# Binder side chains at the interface with a HEPN domain-containing protein

The target is a HEPN domain-containing protein from Bacteroidales, and the binder is a minibinder of 83 residues.

Target sequence: MKYKSEENFKAANLLITNNMYAASIHCSYYSCFQLSKYLLKALYDIDYATQESESSGKDSHYYVINEISNKIDPISHIAYIDYNSFIAKLKKLRKKADYSVEAILEEEAVKAYQWADKVMTILNTKH

Starting binder sequence: SNARVALEISDLIDEIFDLLAAGRIEEAIPVLRQIFAIAKENFGGRSPSVDRKIREVEEILKRPPSSTEIVKGANLLFDVEDD

Modelled complex:
Amino acid sequence: MKYKSEENFKAANLLITNNMYAASIHCSYYSCFQLSKYLLKALYDIDYATQESESSGKDSHYYVINEISNKIDPISHIAYIDYNSFIAKLKKLRKKADYSVEAILEEEAVKAYQWADKVMTILNTKH
Amino acid sequence: SNARVALEISDLIDEIFDLLAAGRIEEAIPVLRQIFAIAKENFGGRSPSVDRKIREVEEILKRPPSSTEIVKGANLLFDVEDD
């Protein structure tokens, strides 16, 4: 899961330089989501089978985001707000990239990458 | 449509997080109430999972919620259309 997160983060930047903005936003979001899953397993002993079981059906991203958020909050409430804010912005852009007929702008993909970098920084800060 | 409603909810959630990041907790409460009303009207009764999330946010809103409770409420309702 950690290597998938790193690969997606690198791919997001490469896709911007190749004018593939919707695909870049996808990679920016999934880099953050996959690192969140990894840390739940690696630091908090919630294995991926449990994460899948708790996420069964249609709310799979909520469980992961909520659980990692609950680990951040007691360390830094400011980081907790920032994590959730940047994740929500990424989820919104991912929904636009998936479902809107509007073209995705370079500036949107660059913003998503910058937000993903901030999320990755929060997640990699000492817990 | 469901997609239009989902985008409206996500815009309001952005507003909540901007307010919370600025320390404007009391101003985020009526925005969460607005999201709750939209979600209940458009997705209420769709499934047990959706109804549970709506009830959890209703419980949060019975008293002035903390910053943490507002974030939880927003996250519960963010993806409710996908449930």

Everything reported here is computed: the structures are models, and a prediction, not a laboratory measurement, decides whether a design counts as better or worse.

## Helix 4 and the neighbouring end of helix 3

The first design carries the mutation Asn75Glu in binder helix 4. In the starting design, which is the first running best, Asn75 lies against target Tyr62 and hydrogen-bonds to target Asn84. The mutation is predicted to be deleterious, so the starting design stays in place. Glu75 still rests on Tyr62 but loses the hydrogen bond to Asn84. A likely reason is that the neutral amide suits this polar partner better than a carboxylate does.

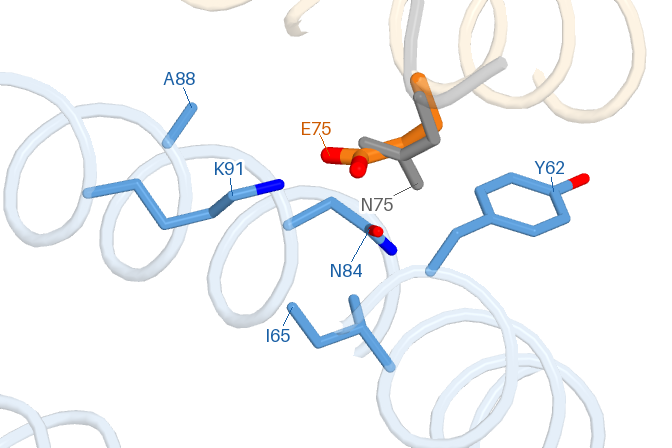
Close-up of Asn75Glu, with the old side chain in gray, the new one in orange and target residues including Tyr62 and Asn84 in blue. These views use one predicted model apiece and draw its polar contacts as dashes; the discussion ignores those that don't recur across predictions.

The next design combines Ser49Leu and Lys53Met, both in binder helix 3. Ser49 has no steady partner on the target, while Lys53 lies against target Asp59 and forms a salt bridge with it. The pair underperforms in silico, and the starting design remains the running best. Leu49 only grazes target Ser56, and Met53 makes no lasting contact. Losing the positive charge opposite Asp59 probably contributes, though the two mutations are not separated here.

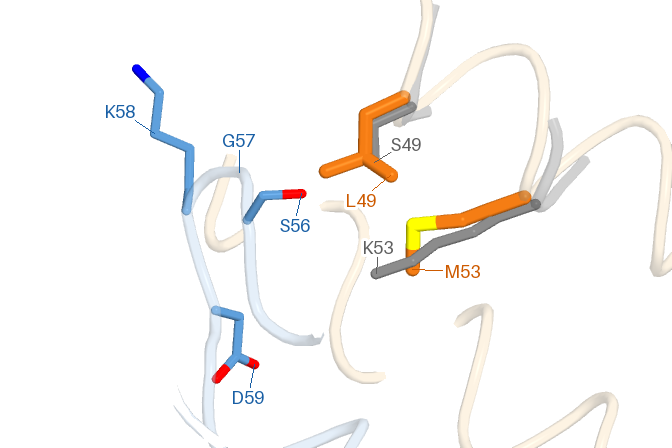
Close-up of Ser49Leu and Lys53Met beside target Ser56, Lys58 and Asp59.

Phe78Tyr returns to helix 4. Phe78 covers target Ala88 and Lys91, and its backbone hydrogen-bonds to Lys95. In the prediction the mutation is neutral, and it is not carried forward. Tyr78 keeps an aromatic ring against the target, now touching Lys91 and Lys95, and its side chain hydrogen-bonds to the backbone of Lys92. The retained ring may explain why so little changes.

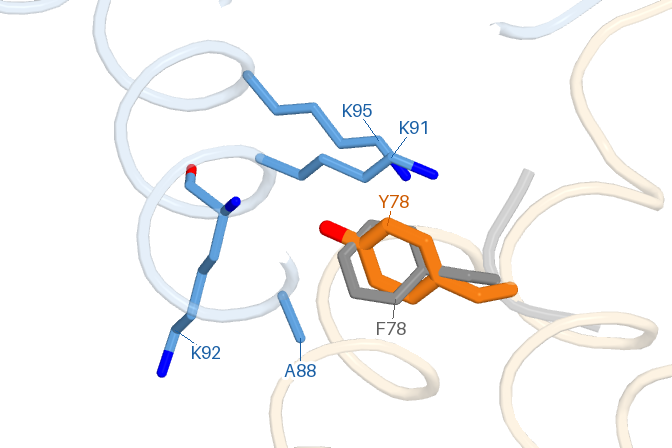
Close-up of Phe78Tyr with target Ala88, Lys91, Lys92 and Lys95.

## Around target Asp59 and along helix 4

Two helix 3 mutations come together in the next design: Ser49Arg and Arg52Asn. Ser49 still lacks a steady target contact, and Arg52 makes only a marginal one with target Asp59. This design comes out ahead in the prediction and becomes the running best. Arg49 hydrogen-bonds to target Ser56 and lies against Asp59, whereas Asn52 touches nothing steadily. Placing a long, positively charged side chain near an acidic residue is a plausible source of the gain, but the pair is tested only as a unit.

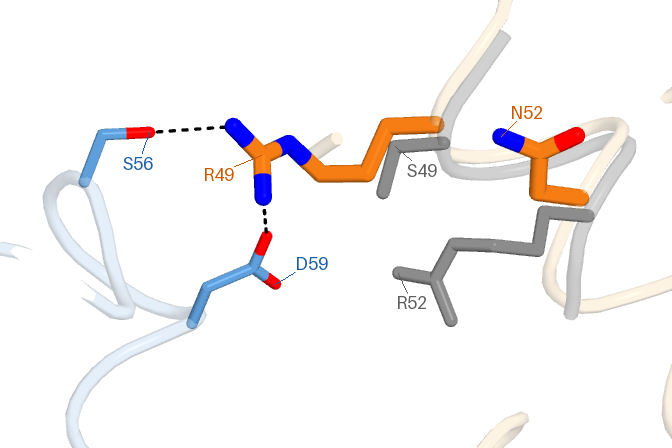
Close-up of Ser49Arg and Arg52Asn near target Ser56 and Asp59.

Lys53Phe and Glu81Tyr are then added to the running best. Lys53 forms its salt bridge with target Asp59, and Glu81, in helix 4, forms one with target Lys95. Predicted affinity falls, so both mutations are dropped. Phe53 finds no steady partner, and Tyr81 makes only slight contact with Lys95 and Tyr99. Each mutation replaces a charged side chain that had an opposite charge to pair with, which may account for the loss, although the share of each is unknown.

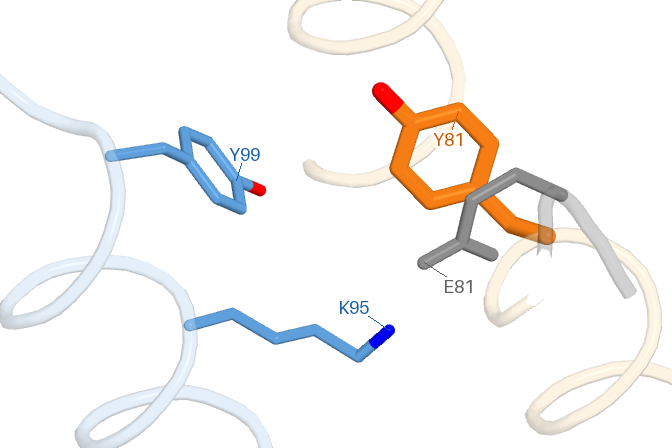
Close-up of Glu81Tyr with target Lys95 and Tyr99.

The following design changes two hydrophobic positions in helix 4, Leu76Met and Phe78Asp. Leu76 sits on target Tyr62; Phe78 covers target Ala88, Lys91 and Lys95, with its backbone bonded to Lys95. The result is a poorer predicted binder, and the running best stands. Met76 keeps the Tyr62 contact. Asp78 gains salt bridges with Lys91 and Lys95 but gives up the contact with Ala88. Lost hydrophobic cover at position 78 is a reasonable suspect, even with the new charge pairs, but the double change leaves this unproven.

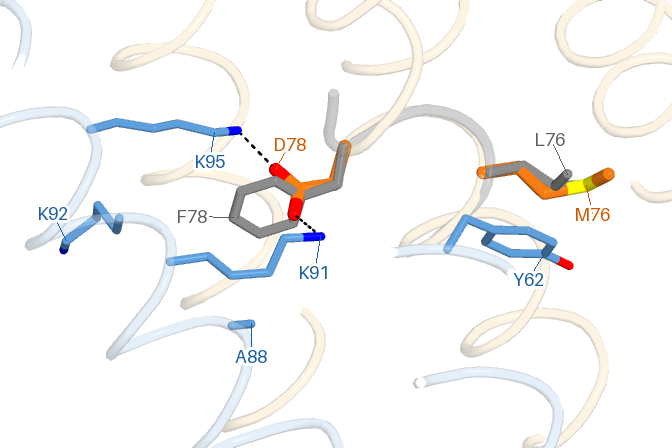
Close-up of Leu76Met and Phe78Asp with target Tyr62, Ala88, Lys91 and Lys95.

Asp82Phe tests the last turn of helix 4, where Asp82 has only glancing contact with target Lys58 and Tyr99. The prediction shows no real change, and Asp82 is kept. Phe82 touches the same two residues just as lightly. The position appears to be too peripheral for the larger ring to matter.

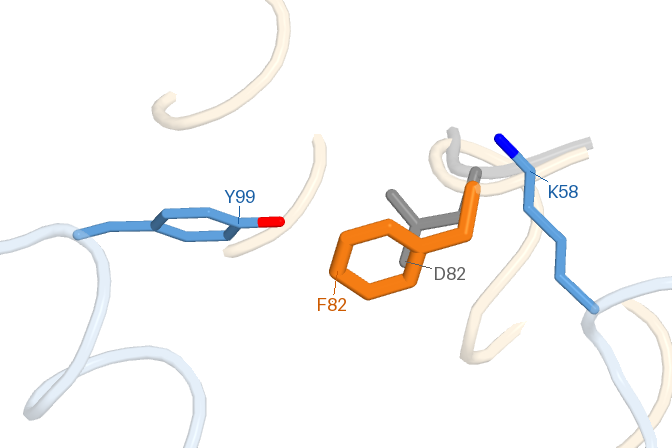
Close-up of Asp82Phe with target Lys58 and Tyr99.

## Helix 1 and its lysine-rich neighbours

At the start of helix 1, the next design carries Ala3Arg. Ala3 makes a small contact with the ring of target Tyr99. The mutation is predicted to be beneficial, and Arg3 enters the running best. Arg3 meets the same residue, Tyr99. A longer side chain can cover more of the ring, and its positive charge is compatible with an aromatic surface, so these are likely contributors.

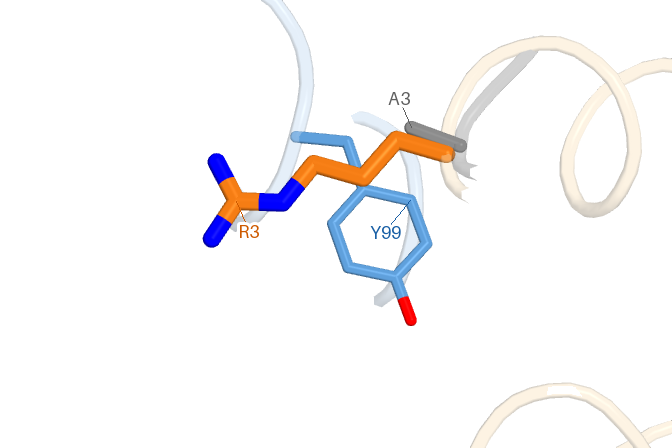
Close-up of Ala3Arg with target Tyr99.

Asp14Glu, in helix 1, is next paired with Phe78Met in helix 4. Asp14 forms salt bridges with target Lys89 and Lys92, while Phe78 covers Ala88, Lys91 and Lys95. The design performs on a par with the running best in silico and is not adopted. Glu14 preserves both salt bridges, and Met78 still covers Ala88 and Lys91, with the backbone bond to Lys95 intact. Conserved charge at one site and conserved hydrophobic character at the other fit the flat result.

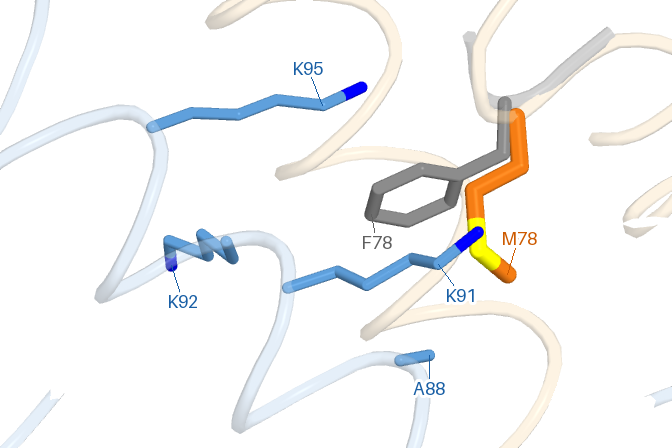
Close-up of Phe78Met with target Ala88, Lys91, Lys92 and Lys95.

Asp79Asn removes a charge from helix 4, where Asp79 forms salt bridges with target Lys91 and Lys95. It comes out behind in the prediction, and Asp79 stays. Asn79 retains just a hydrogen bond to Lys95. Since size barely changes, the missing negative charge between two lysines is the likeliest cause.

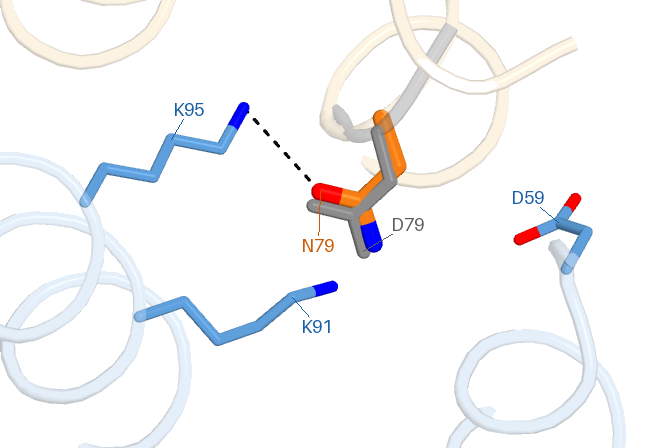
Close-up of Asp79Asn with target Asp59, Lys91 and Lys95.

Asp14Glu now appears by itself. As before, Asp14 pairs with target Lys89 and Lys92. The mutation is predicted to be neutral, leaving the running best unchanged. Glu14 makes both salt bridges and also lies against Lys89, so the one-carbon extension seems to preserve the same chemistry.

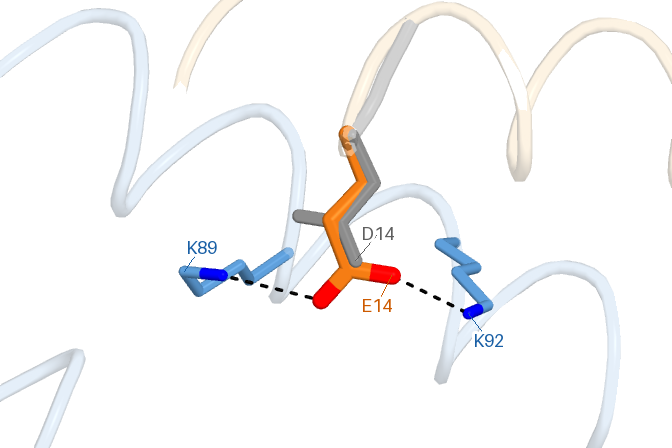
Close-up of Asp14Glu with target Lys89 and Lys92.

At the same site, Asp14Val takes the charge away, and with it the salt bridges to target Lys89 and Lys92. This design outperforms the running best in silico and replaces it. Val14 touches Ala88 as well as Lys89 and Lys92. A nonpolar side chain suits Ala88 and the carbon chains of the lysines, which may outweigh the lost charge pairs.

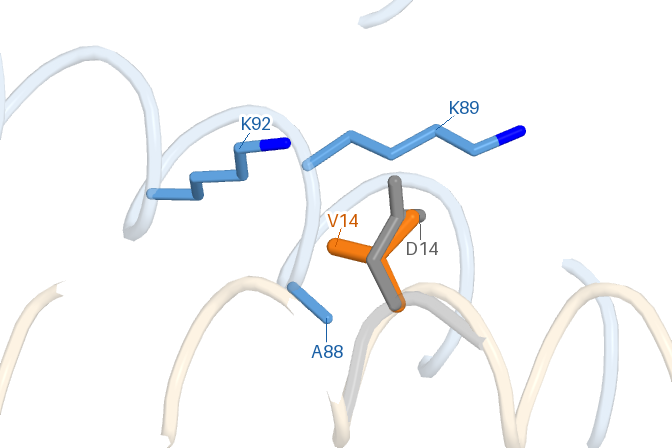
Close-up of Asp14Val with target Ala88, Lys89 and Lys92.

## Across the interface, from helix 4 to helix 3

Thr68Lys lies at the start of helix 4. Thr68 hydrogen-bonds to target Asp73, rests on target Tyr80 and also bonds to Tyr80 through its backbone. Predicted affinity holds level, and Thr68 is retained. Lys68 forms a salt bridge with Asp73 but loses the listed contacts with Tyr80. The gain in charge pairing and the loss at Tyr80 may roughly cancel.

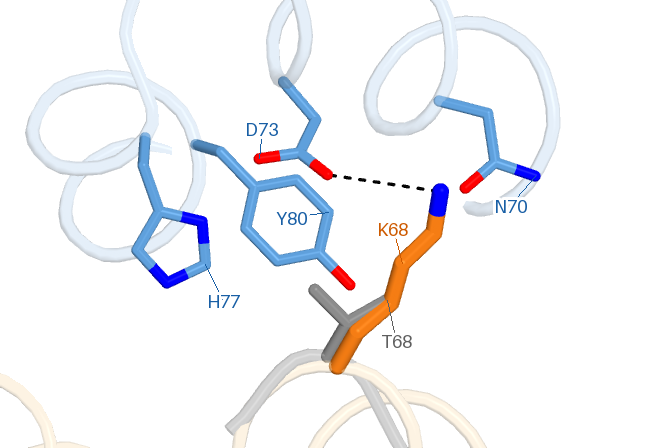
Close-up of Thr68Lys with target Asp73, His77 and Tyr80.

Ala21Ser is a small change near the end of helix 1, where Ala21 brushes target Ile81. The design is predicted to be equivalent to the running best, which stays as it is. Ser21 makes light contact with Ile81, Asp82 and Ser85. Arg49 loses its contacts with Asp59 in this model, yet the prediction does not shift. So slight a change in size at a lightly used position is consistent with that.

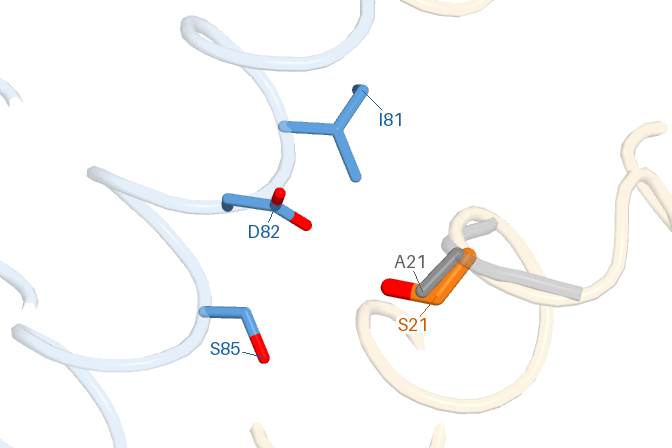
Close-up of Ala21Ser with target Ile81, Asp82 and Ser85.

Asp79Gln and Asp82Tyr alter helix 4 together. Asp79 holds its salt bridges with target Lys91 and Lys95, and the backbone of Asp82 hydrogen-bonds to target Lys58. The design is a poorer predicted binder and is set aside. Gln79 turns to Asp59, Tyr62 and the backbone of Lys58, while Tyr82 lies against Lys95. Losing the negative charge at position 79 again offers a plausible explanation, though Asp82Tyr could contribute.

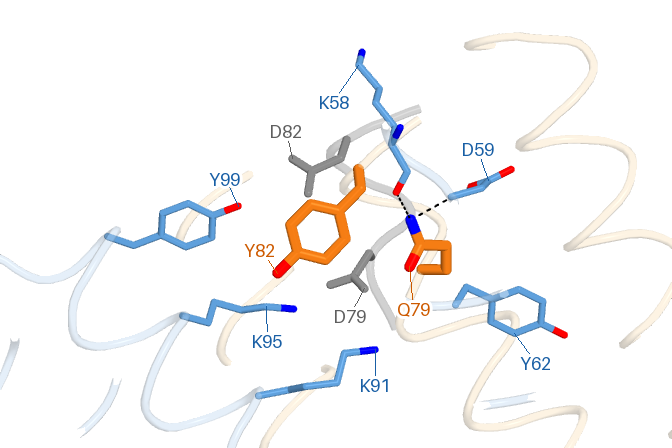
Close-up of Asp79Gln and Asp82Tyr with target Lys58, Asp59, Lys91, Lys95 and Tyr99.

Ala6Thr adds bulk and a hydroxyl group in helix 1, where Ala6 lightly meets target Lys95 and Tyr99. It is predicted to be deleterious, so Ala6 remains. Thr6 makes fuller contact with both residues, but neighbouring Leu7 loses Tyr99, and the backbone bond from Phe78 to Lys95 disappears. The bulkier side chain may disturb its surroundings; its own contacts do not explain the drop.

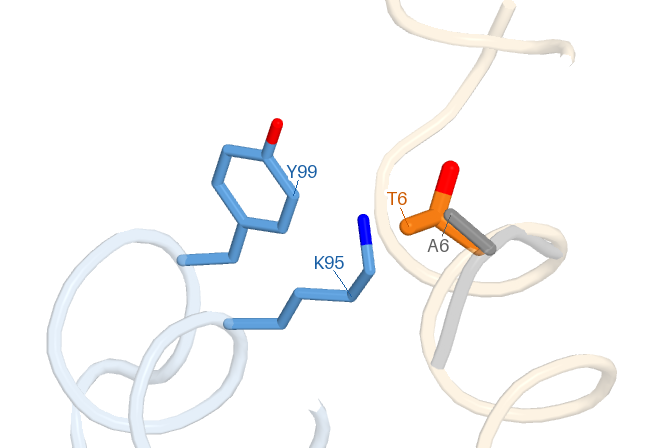
Close-up of Ala6Thr with target Lys95 and Tyr99.

Arg49Leu revisits helix 3. Arg49 now hydrogen-bonds to target Ser56 and forms a salt bridge with target Asp59. The prediction registers no meaningful difference, and Arg49 is kept. Leu49 merely skims Asp59. The charge of Arg49 therefore seems dispensable in this setting, perhaps because Lys53 also faces Asp59.

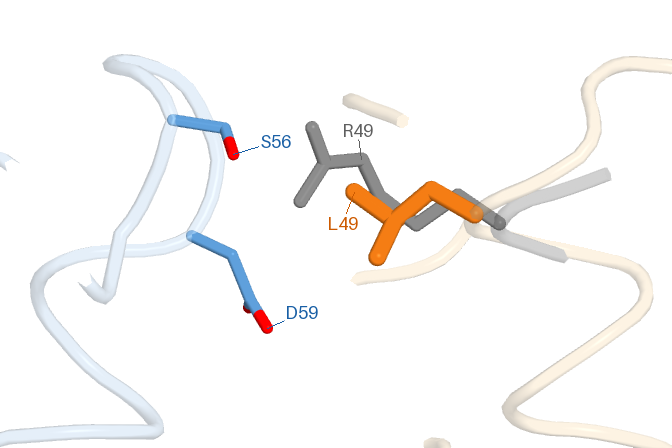
Close-up of Arg49Leu with target Ser56 and Asp59.

Arg49Tyr replaces the same arginine, with its contacts to target Ser56 and Asp59, by an aromatic residue. Once more the design matches the running best in silico, and Arg49 stays. Tyr49 shifts to target Lys58. Like leucine, tyrosine is tolerated without the Asp59 salt bridge, so this position appears permissive.

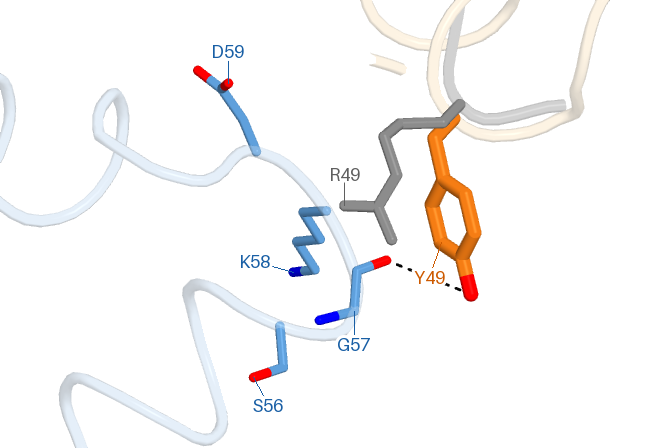
Close-up of Arg49Tyr with target Ser56, Lys58 and Asp59.

## The complete interface

The overall best design carries Ala3Arg, Asp14Val, Ser49Arg and Arg52Asn, and is predicted to be a far better binder than the starting design.

Final binder sequence: SNRRVALEISDLIVEIFDLLAAGRIEEAIPVLRQIFAIAKENFGGRSPRVDNKIREVEEILKRPPSSTEIVKGANLLFDVEDD

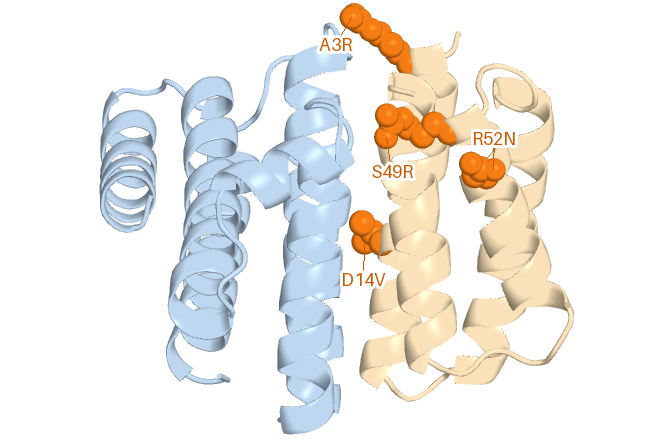
The whole final complex, with the target in pale blue, the binder in pale orange and the side chains that differ from the start as orange spheres.

## What this target wants from a binder

The predictions favor a binder that combines hydrophobic cover with well-placed charge. On helix 4, position 79 needs a negative charge facing target Lys91 and Lys95: Asn alone is worse, and Gln is worse in a pair. Position 75 favors Asn over Glu beside Tyr62 and Asn84. Position 78 accepts Phe or Tyr, and Met in a neutral pair; Asp is best avoided there, although its one test includes a second mutation.

On helix 1, position 14 favors Val against Ala88 and the lysines, with Asp and Glu equivalent to each other and behind it. Position 3 favors Arg over Ala at Tyr99, while position 6 should stay small, as Ala.

Near Asp59, keeping Lys53 is prudent: both replacements come in losing pairs, so its own value is not isolated. Position 49 tolerates Arg, Leu or Tyr in the final setting, so the earlier gain with Arg52Asn cannot be assigned to arginine's charge. Positions 21 and 68 tolerate the single changes tried, and position 82 accepts Phe, so they offer less leverage than positions 3, 14, 75 and 79.